The target was a DRBM domain-containing protein from the fungus Colletotrichum, and the sequence used may represent just one domain of it.

Target sequence: MSASSYNSQGGTWQERLEDACREANILPPVFQIVSDRRGGRTAWSSRVTVHGRTLSARFWYDGKNLNNAKEDAAEMALNYLTGSNPSSPANSRGSW

The binder was a helical miniprotein of 87 residues.

Starting design: NEEEEAEEEEAAEMEFFRAMLASYEEQLQRARRRQPRALAILSNIFQRQFMEVLRSRRRSGRISAAVFRRFNRRAQRLFRRFLRLAQ

Structure prediction before any mutation:
């Protein structure tokens, strides 16, 4: 069993999100990377669109960690689909 | 050292375009295996997203016309390949 930055027993966030979309018979998630460059350094992030809703990764990452940007976005989208709102004190029906 | 900064900016934009196309190709390869019925729709979505970024960078002067044409051709080859596979 491969190690990961989070619990690999449930699969990566990207894999879990893809499975959720397939089970719901909707399009696979659409990941779009974004970059921002300041002072000669490039930072990377990602957005993911699921069933017409676009969710963004929370953080910006170094170029070597681009897959972590996609994992971040996938976590946000999966939590959106399941009604979870990670680390939010207003976790009842959505964030306001 | 304005010339160096401009060369570095264009190189960074090219790195970004390469990463975008690689990411889209990876996603298309996964869709081909796991949800082949979505392949055509995803190819069209990714083409639209890429061209939006590419055109924006050309309009803002961040890339030359030559770089624009180069990546336009690369994108068209990639997405037409997957559209043919979706038939």

The site on the target included a helix bearing Glu18 and Arg22, a loop with Leu27 and Pro28, strands presenting Val30 through Ser35, Arg37 and Trp44, and a second helix bearing Lys70. All structures and binding outcomes were computed, not measured. Each step mutated the binder and was compared with the working design, the best variant up to that point.

## Step 1: p.Ser23Gln

Ser23, in the binder's first helix, hydrogen-bonded to target Lys70. The call for p.Ser23Gln was that predicted binding went down. Glutamine kept the bond and added contact with target Leu66, so its longer, more flexible chain may have cost more to order than it returned.

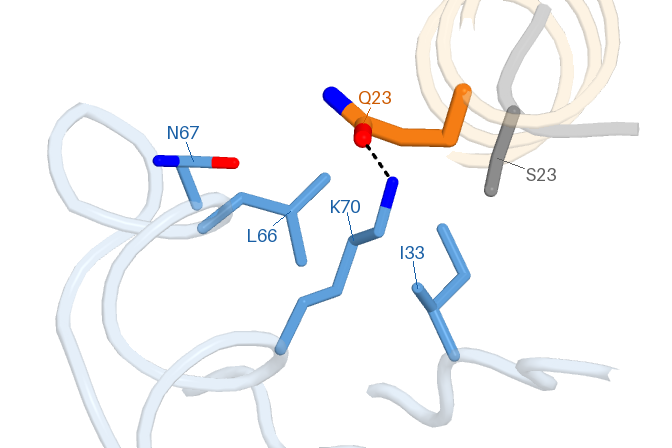
p.Ser23Gln beside target Ile33, Leu66, Asn67 and Lys70, with the old side chain gray, the new one orange and target residues blue. Here and below, any dashes link polar atoms that lie close in one sampled model; only those that persist from model to model count as bonds in the text.

## Step 2: p.Phe16Met

Phe16, in the binder's first helix, lay against target Ile33, Val34, Ser35 and Trp44. For p.Phe16Met, the direction of modelled binding was downward. Methionine reached only Ser35 and Trp44, and binder Glu8 lost its salt bridge to target Arg37. A flexible, unbranched chain may have suited this patch poorly.

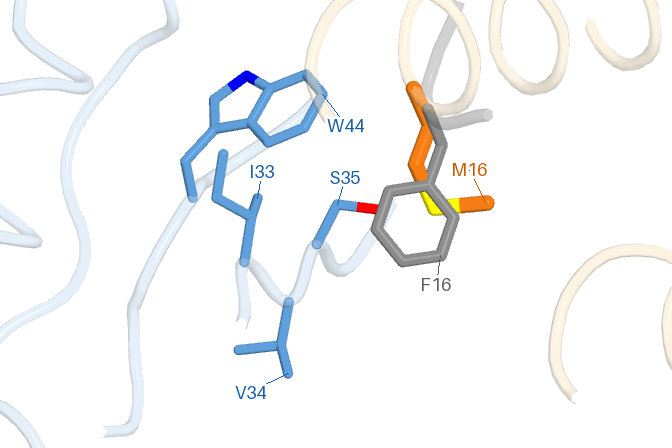
p.Phe16Met beside target Ile33, Val34, Ser35 and Trp44.

## Step 3: p.Phe16Leu + p.Ser43Ile

Binder Phe16 covered that same strand patch, while Ser43, in the second helix, had no lasting partner on the target. Given these mutations, the variant was expected to surpass the working design in binding, and both were carried forward. Leu16 touched only target Trp44 and Ile43 remained out of contact, so the contacts did not explain the gain, and neither mutation could be credited alone.

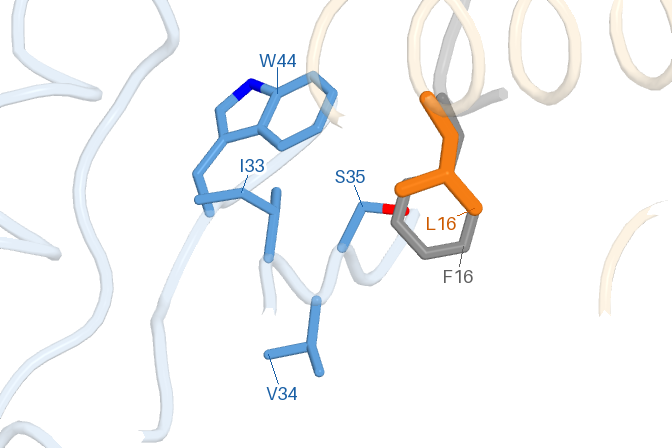
p.Phe16Leu beside target Ile33, Val34, Ser35 and Trp44.

## Step 4: p.Leu16Asp + p.Ala38Pro

Binder Leu16 rested on target Trp44, and Ala38, in the binder's second helix, on target Pro28. The pair was predicted to disfavor binding strongly. Asp16 formed a hydrogen bond to target Ser35 and a salt bridge to target Arg37, while Pro38 also reached target Leu27. Stripping water from a charge, or placing two poor helix formers in helices, may have outweighed these gains.

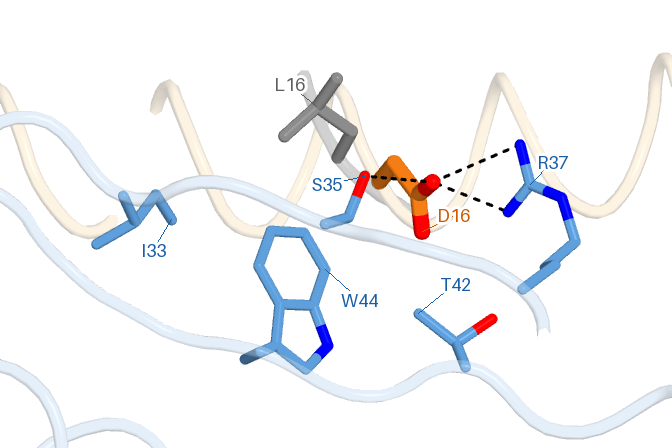
p.Leu16Asp beside target Ser35, Arg37 and Trp44.

## Step 5: p.Tyr24Ile + p.Gln35Ala

Tyr24, in the binder's first helix, grazed target Phe31. Gln35, in the binder's loop, contacted target Arg22 and Pro28 and hydrogen-bonded to the backbone of target Ile26. The call here was that predicted binding fell sharply. The variant could not be placed reliably on the target, leaving no contacts to interpret.

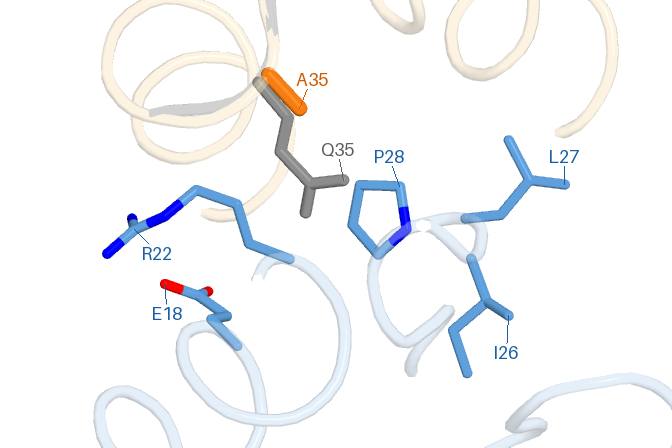
p.Gln35Ala, overlaid on the earlier design's pose, beside target Arg22, Ile26 and Pro28.

## Step 6: p.Ala12Gln

Ala12, in the binder's first helix, sat against target Arg37. With p.Ala12Gln, computed binding moved downward. Glutamine touched the same arginine without a hydrogen bond, so it probably added bulk for little return.

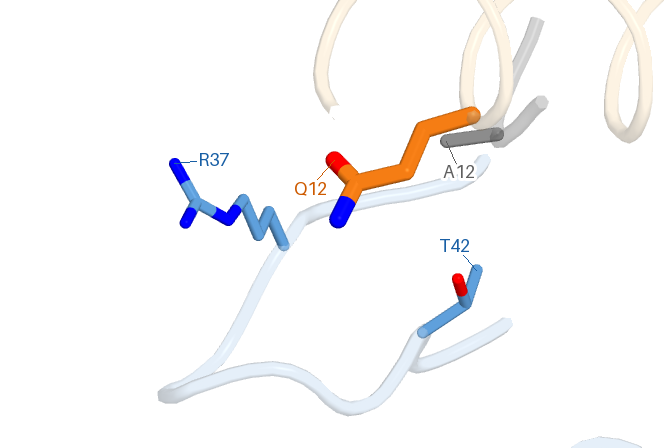
p.Ala12Gln beside target Arg37 and Thr42.

## Step 7: p.Met20Arg + p.Glu26Met

In the binder's first helix, Met20 brushed target Ile33 and Glu26 formed a salt bridge with target Lys70. The variant was expected to fall far short of the working design in binding. No dependable arrangement of the complex emerged. Removing the salt bridge and putting a charge beside a hydrophobic residue were both plausible causes.

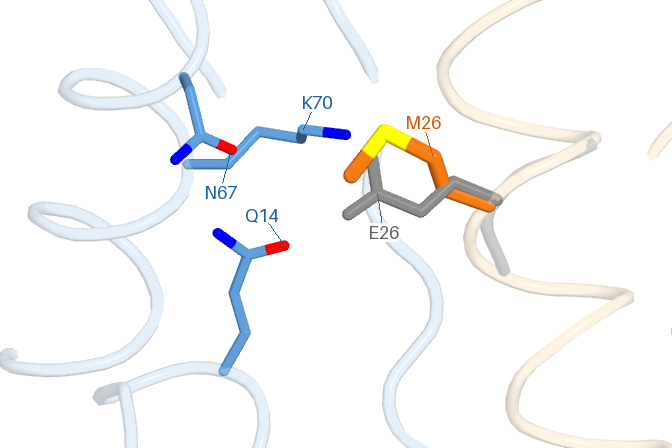
p.Glu26Met, overlaid on the earlier design's pose, beside target Gln14, Asn67 and Lys70.

## Step 8: p.Leu16Trp

Binder Leu16 leaned on target Trp44. Tryptophan at this position disfavored modelled binding. It kept that contact and added a hydrogen bond to the backbone of target Ile33, so the contacts left the decline unexplained, although the large ring may have been awkward to accommodate.

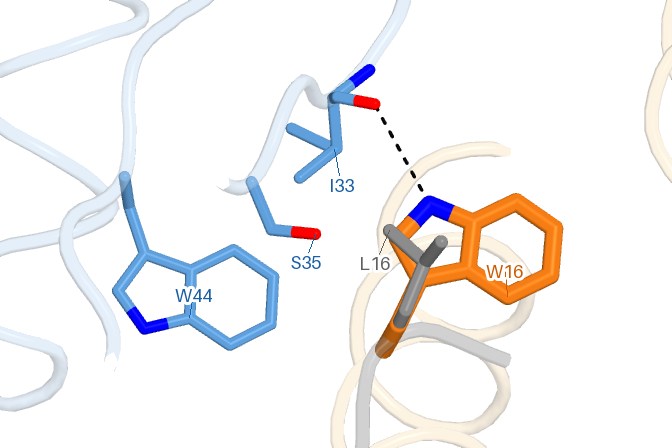
p.Leu16Trp beside target Ile33, Ser35 and Trp44.

## Step 9: p.Ala38Met

The methyl group of binder Ala38 met target Pro28. The call for p.Ala38Met was weaker predicted binding. Methionine touched both Leu27 and Pro28 of the target, but its bulk may have hindered the helix's close approach to that loop.

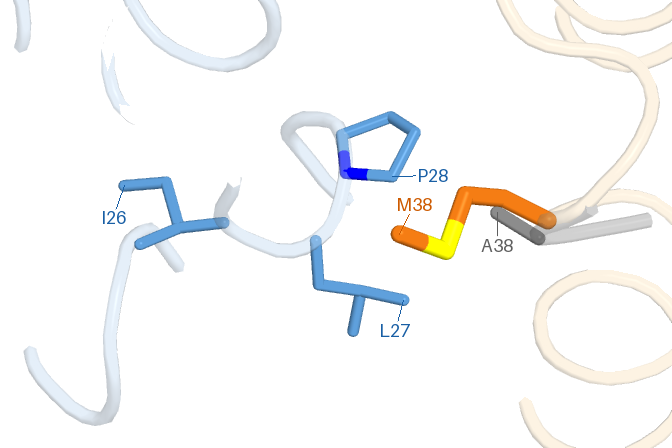
p.Ala38Met beside target Ile26, Leu27 and Pro28.

## Step 10: p.Leu16Phe + p.Phe17Leu

Binder Leu16 contacted target Trp44, whereas its neighbor Phe17 did not consistently reach the target. The direction of predicted binding was downward. Phe16 regained target Ile33, Val34 and Ser35, yet broader contact did not yield a better design. Leucine may have been preferable at position 16, or Phe17 may have supported the binder's fold.

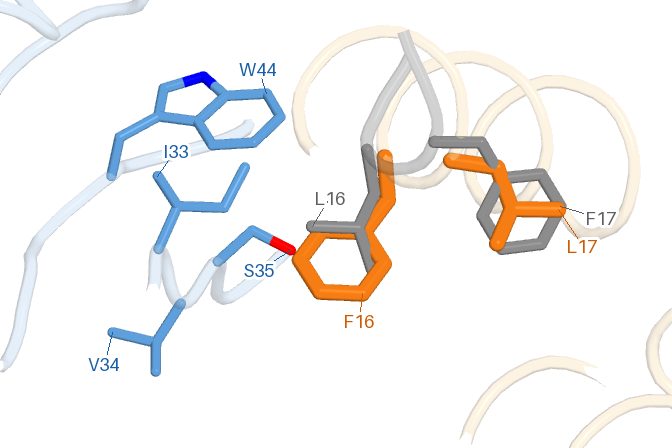
p.Leu16Phe + p.Phe17Leu with target Ile33, Val34, Ser35 and Trp44.

## Step 11: p.Ala38Gly

This mutation removed the methyl group that binder Ala38 set against target Pro28. The variant was expected to bind far less well than the working design. Glycine only skimmed target Leu27 and Pro28, and probably both sacrificed a snug hydrophobic contact and loosened the helix.

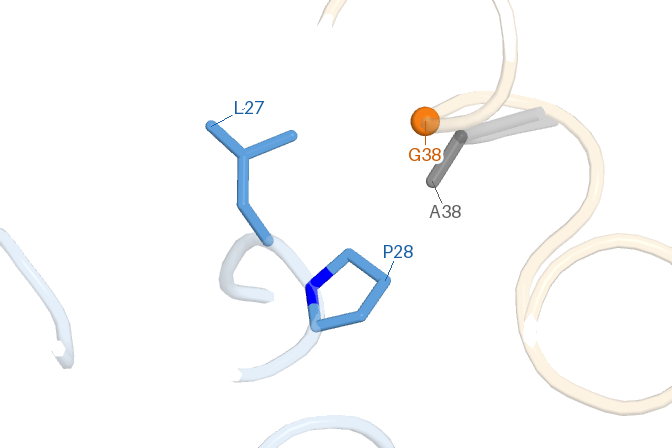
p.Ala38Gly beside target Leu27 and Pro28.

## Step 12: p.Met20Ile + p.Ala38Ile

Binder Met20 lightly touched target Ile33, and binder Ala38 abutted target Pro28. Together the mutations disfavored computed binding. Ile20 settled against Ile33 and Ile38 added target Leu27, but binder Gln35 lost its packing with target Arg22 and Pro28. Crowding at position 38 would fit step 9, though either mutation could have contributed.

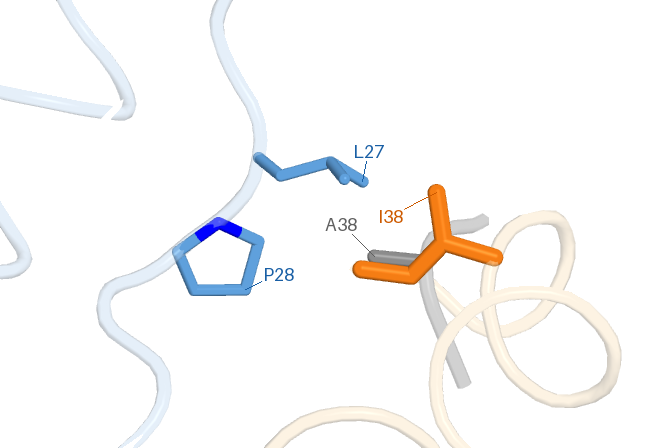
p.Ala38Ile beside target Leu27 and Pro28.

## Step 13: p.Ala12Ile

Binder Ala12 lay against target Arg37. The call for p.Ala12Ile was that modelled binding went down. Isoleucine met target Thr42 instead, and binder Glu9 gained a salt bridge to Arg37. Together with step 6, this suggested that small, helix-favoring alanine fitted better than larger residues.

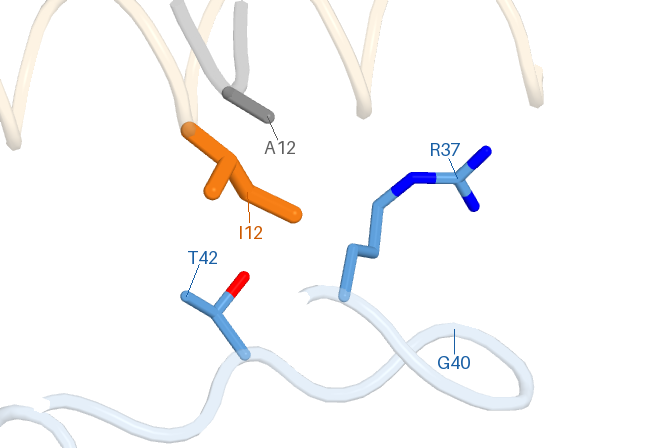
p.Ala12Ile beside target Arg37, Gly40 and Thr42.

## Step 14: p.Gln35Asn

Binder Gln35 touched target Arg22 and Pro28 and bonded to the backbone of target Ile26. Predicted binding showed no clear movement with p.Gln35Asn. The shorter amide kept only Arg22, while binder Arg34 gained a backbone hydrogen bond with that residue, perhaps offsetting the losses. Glutamine was retained.

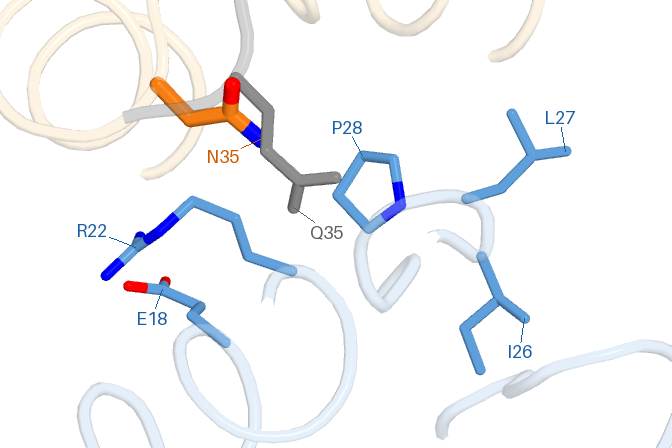
p.Gln35Asn beside target Arg22, Ile26 and Pro28.

## Step 15: p.Arg34Phe + p.Ile41Met

Arg34, ending the binder's first helix, formed salt bridges with target Glu18 and Asp19 but lay near the like charge of target Arg22. Ile41, in the binder's second helix, touched target Leu27. The variant was expected to surpass the working design in binding, and it took over that role.

Phe34 lay against target Glu18, Cys21, Arg22, Leu27 and Pro28, while Met41 kept the Leu27 contact. Trading charge repulsion for nonpolar packing may have helped, but the mutations were not tested separately.

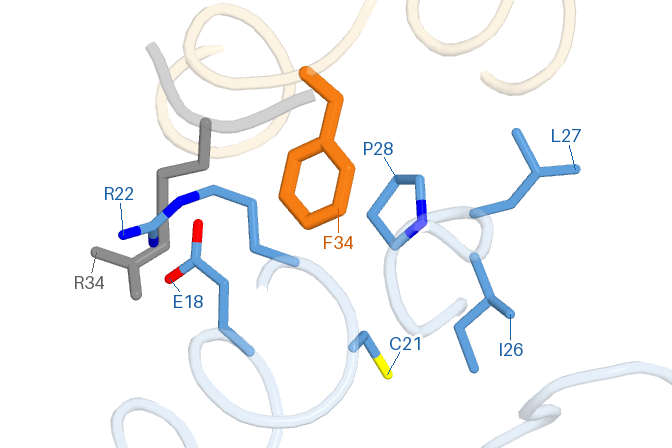
p.Arg34Phe, with the old binder overlaid on the new pose, beside target Glu18, Cys21, Arg22, Leu27 and Pro28.

## Step 16: p.Ser23Thr

Binder Ser23 now touched target Ile33 as well as bonding to target Lys70. The mutation had a roughly neutral influence on predicted binding, and serine stayed. Threonine preserved both interactions, probably because, unlike glutamine, it held a hydroxyl close to the backbone.

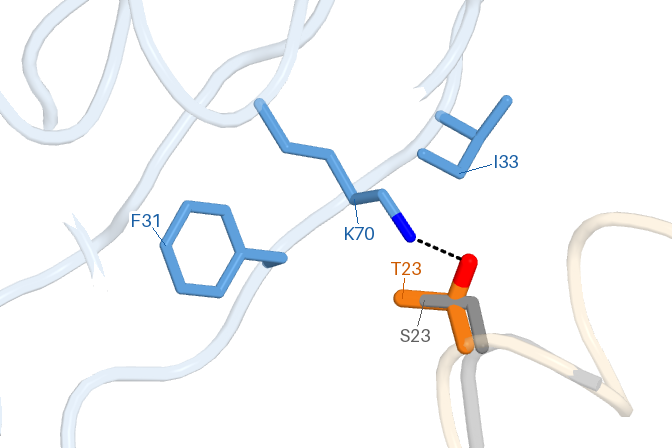
p.Ser23Thr beside target Phe31, Ile33 and Lys70.

## Step 17: p.Phe46Ala

Phe46, in the binder's second helix, rested on target Val30. The call for p.Phe46Ala was that predicted binding went up, and the mutation was carried forward. Alanine made no persistent contact, but binder Leu16 gained target Ile33 and Val34, and binder Gln35 regained target Pro28. Meanwhile binder Phe34 lost target Cys21 and Arg22, and binder Ala12 lost target Arg37. Removing the ring may have let the binder settle better along the strand.

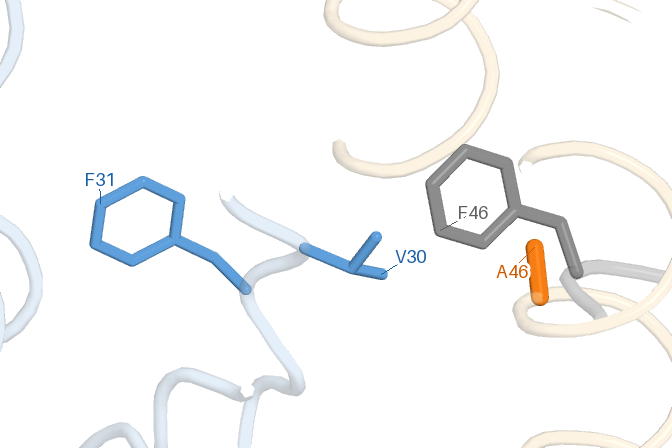
p.Phe46Ala beside target Val30 and Phe31.

## Step 18: p.Met20Gln + p.Gln35Met

Binder Met20 contacted target Ile33, and binder Gln35 contacted target Pro28. The direction of computed binding was steeply downward. Gln20 added a hydrogen bond to the Ile33 backbone and Met35 added target Arg22 and Ile26, but binder Ala19 and Ala38 parted from target Trp44 and Pro28, respectively. Those close contacts may have been worth more than the new ones.

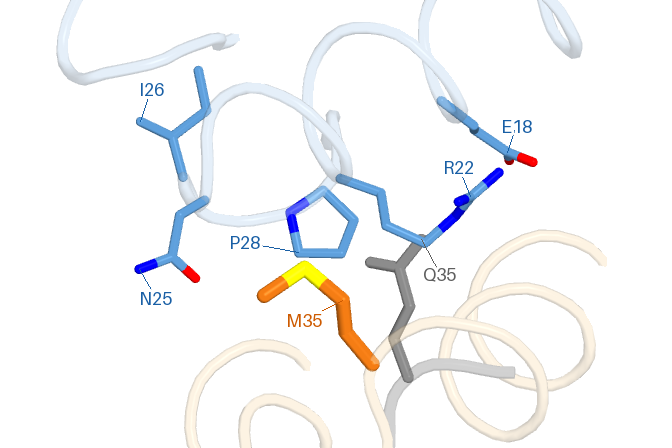
p.Gln35Met beside target Arg22, Ile26 and Pro28.

## Step 19: p.Glu8Lys + p.Glu9Ile

Early in the binder's first helix, Glu8 formed a salt bridge with target Arg37, which Glu9 only grazed. The variant was expected to roughly equal the working design in binding, and was not adopted. Both new side chains scarcely reached Arg37, but binder Glu5 took over the salt bridge, which likely compensated.

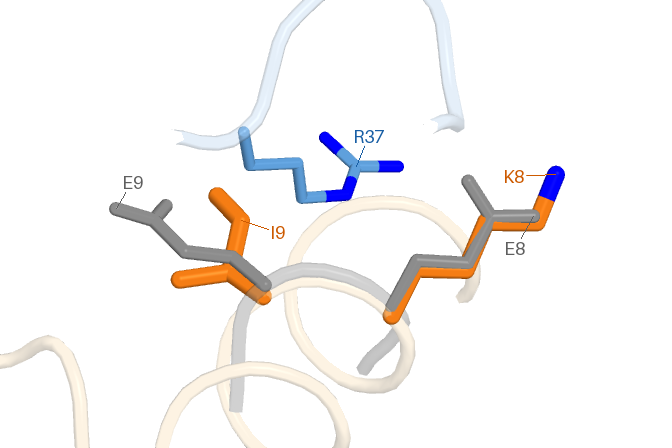
p.Glu8Lys + p.Glu9Ile beside target Arg37.

## The best design and its lessons

The best design overall came from step 17 and carried p.Phe16Leu + p.Arg34Phe + p.Ile41Met + p.Ser43Ile + p.Phe46Ala. Its predicted binding was far better than that of the start, and its interface was modelled with confidence.

Final sequence: NEEEEAEEEEAAEMELFRAMLASYEEQLQRARRFQPRALAMLINIAQRQFMEVLRSRRRSGRISAAVFRRFNRRAQRLFRRFLRLAQ

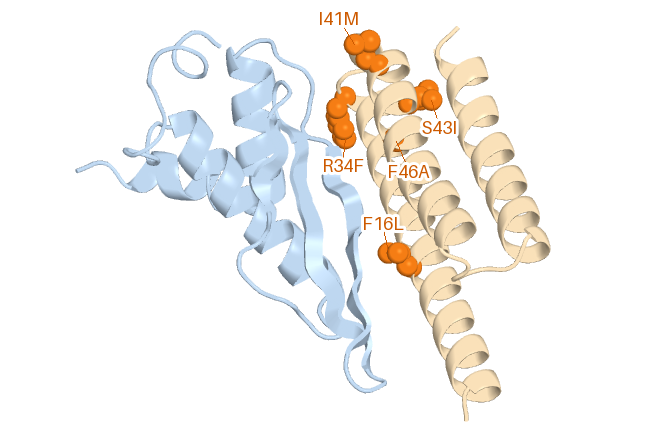
The whole final complex, with the target pale blue, the binder pale orange and side chains that differ from the start as orange spheres.

The predictions favored a binder with a nonpolar face of small and medium side chains. Leu16, Ala19 and Met20 covered target Ile33, Val34 and Trp44. Binder Ala38, Met41 and Leu42 met target Leu27 and Pro28, and binder Ile45 met target Val30. Alanine was preferred to the alternatives tried at binder positions 12, 38 and 46. Binder Phe34 and Ile43 each arrived in a favorable pair, but neither was among the final interface contacts.

Around that face, the favored design kept complementary polar groups: a short hydroxyl at binder position 23 and a glutamate at 26 for target Lys70, binder Gln27 for the backbone of target Phe31, binder Arg30 for target Glu18, and an acidic residue near the binder's N-terminus for target Arg37.

The predictions argued against glycine at binder position 38, added bulk at 12 or 38, glutamine at 23, and methionine or tryptophan at 16. They also cautioned against aspartate at 16 and polar or charged residues at 20, although that evidence came only from paired mutations.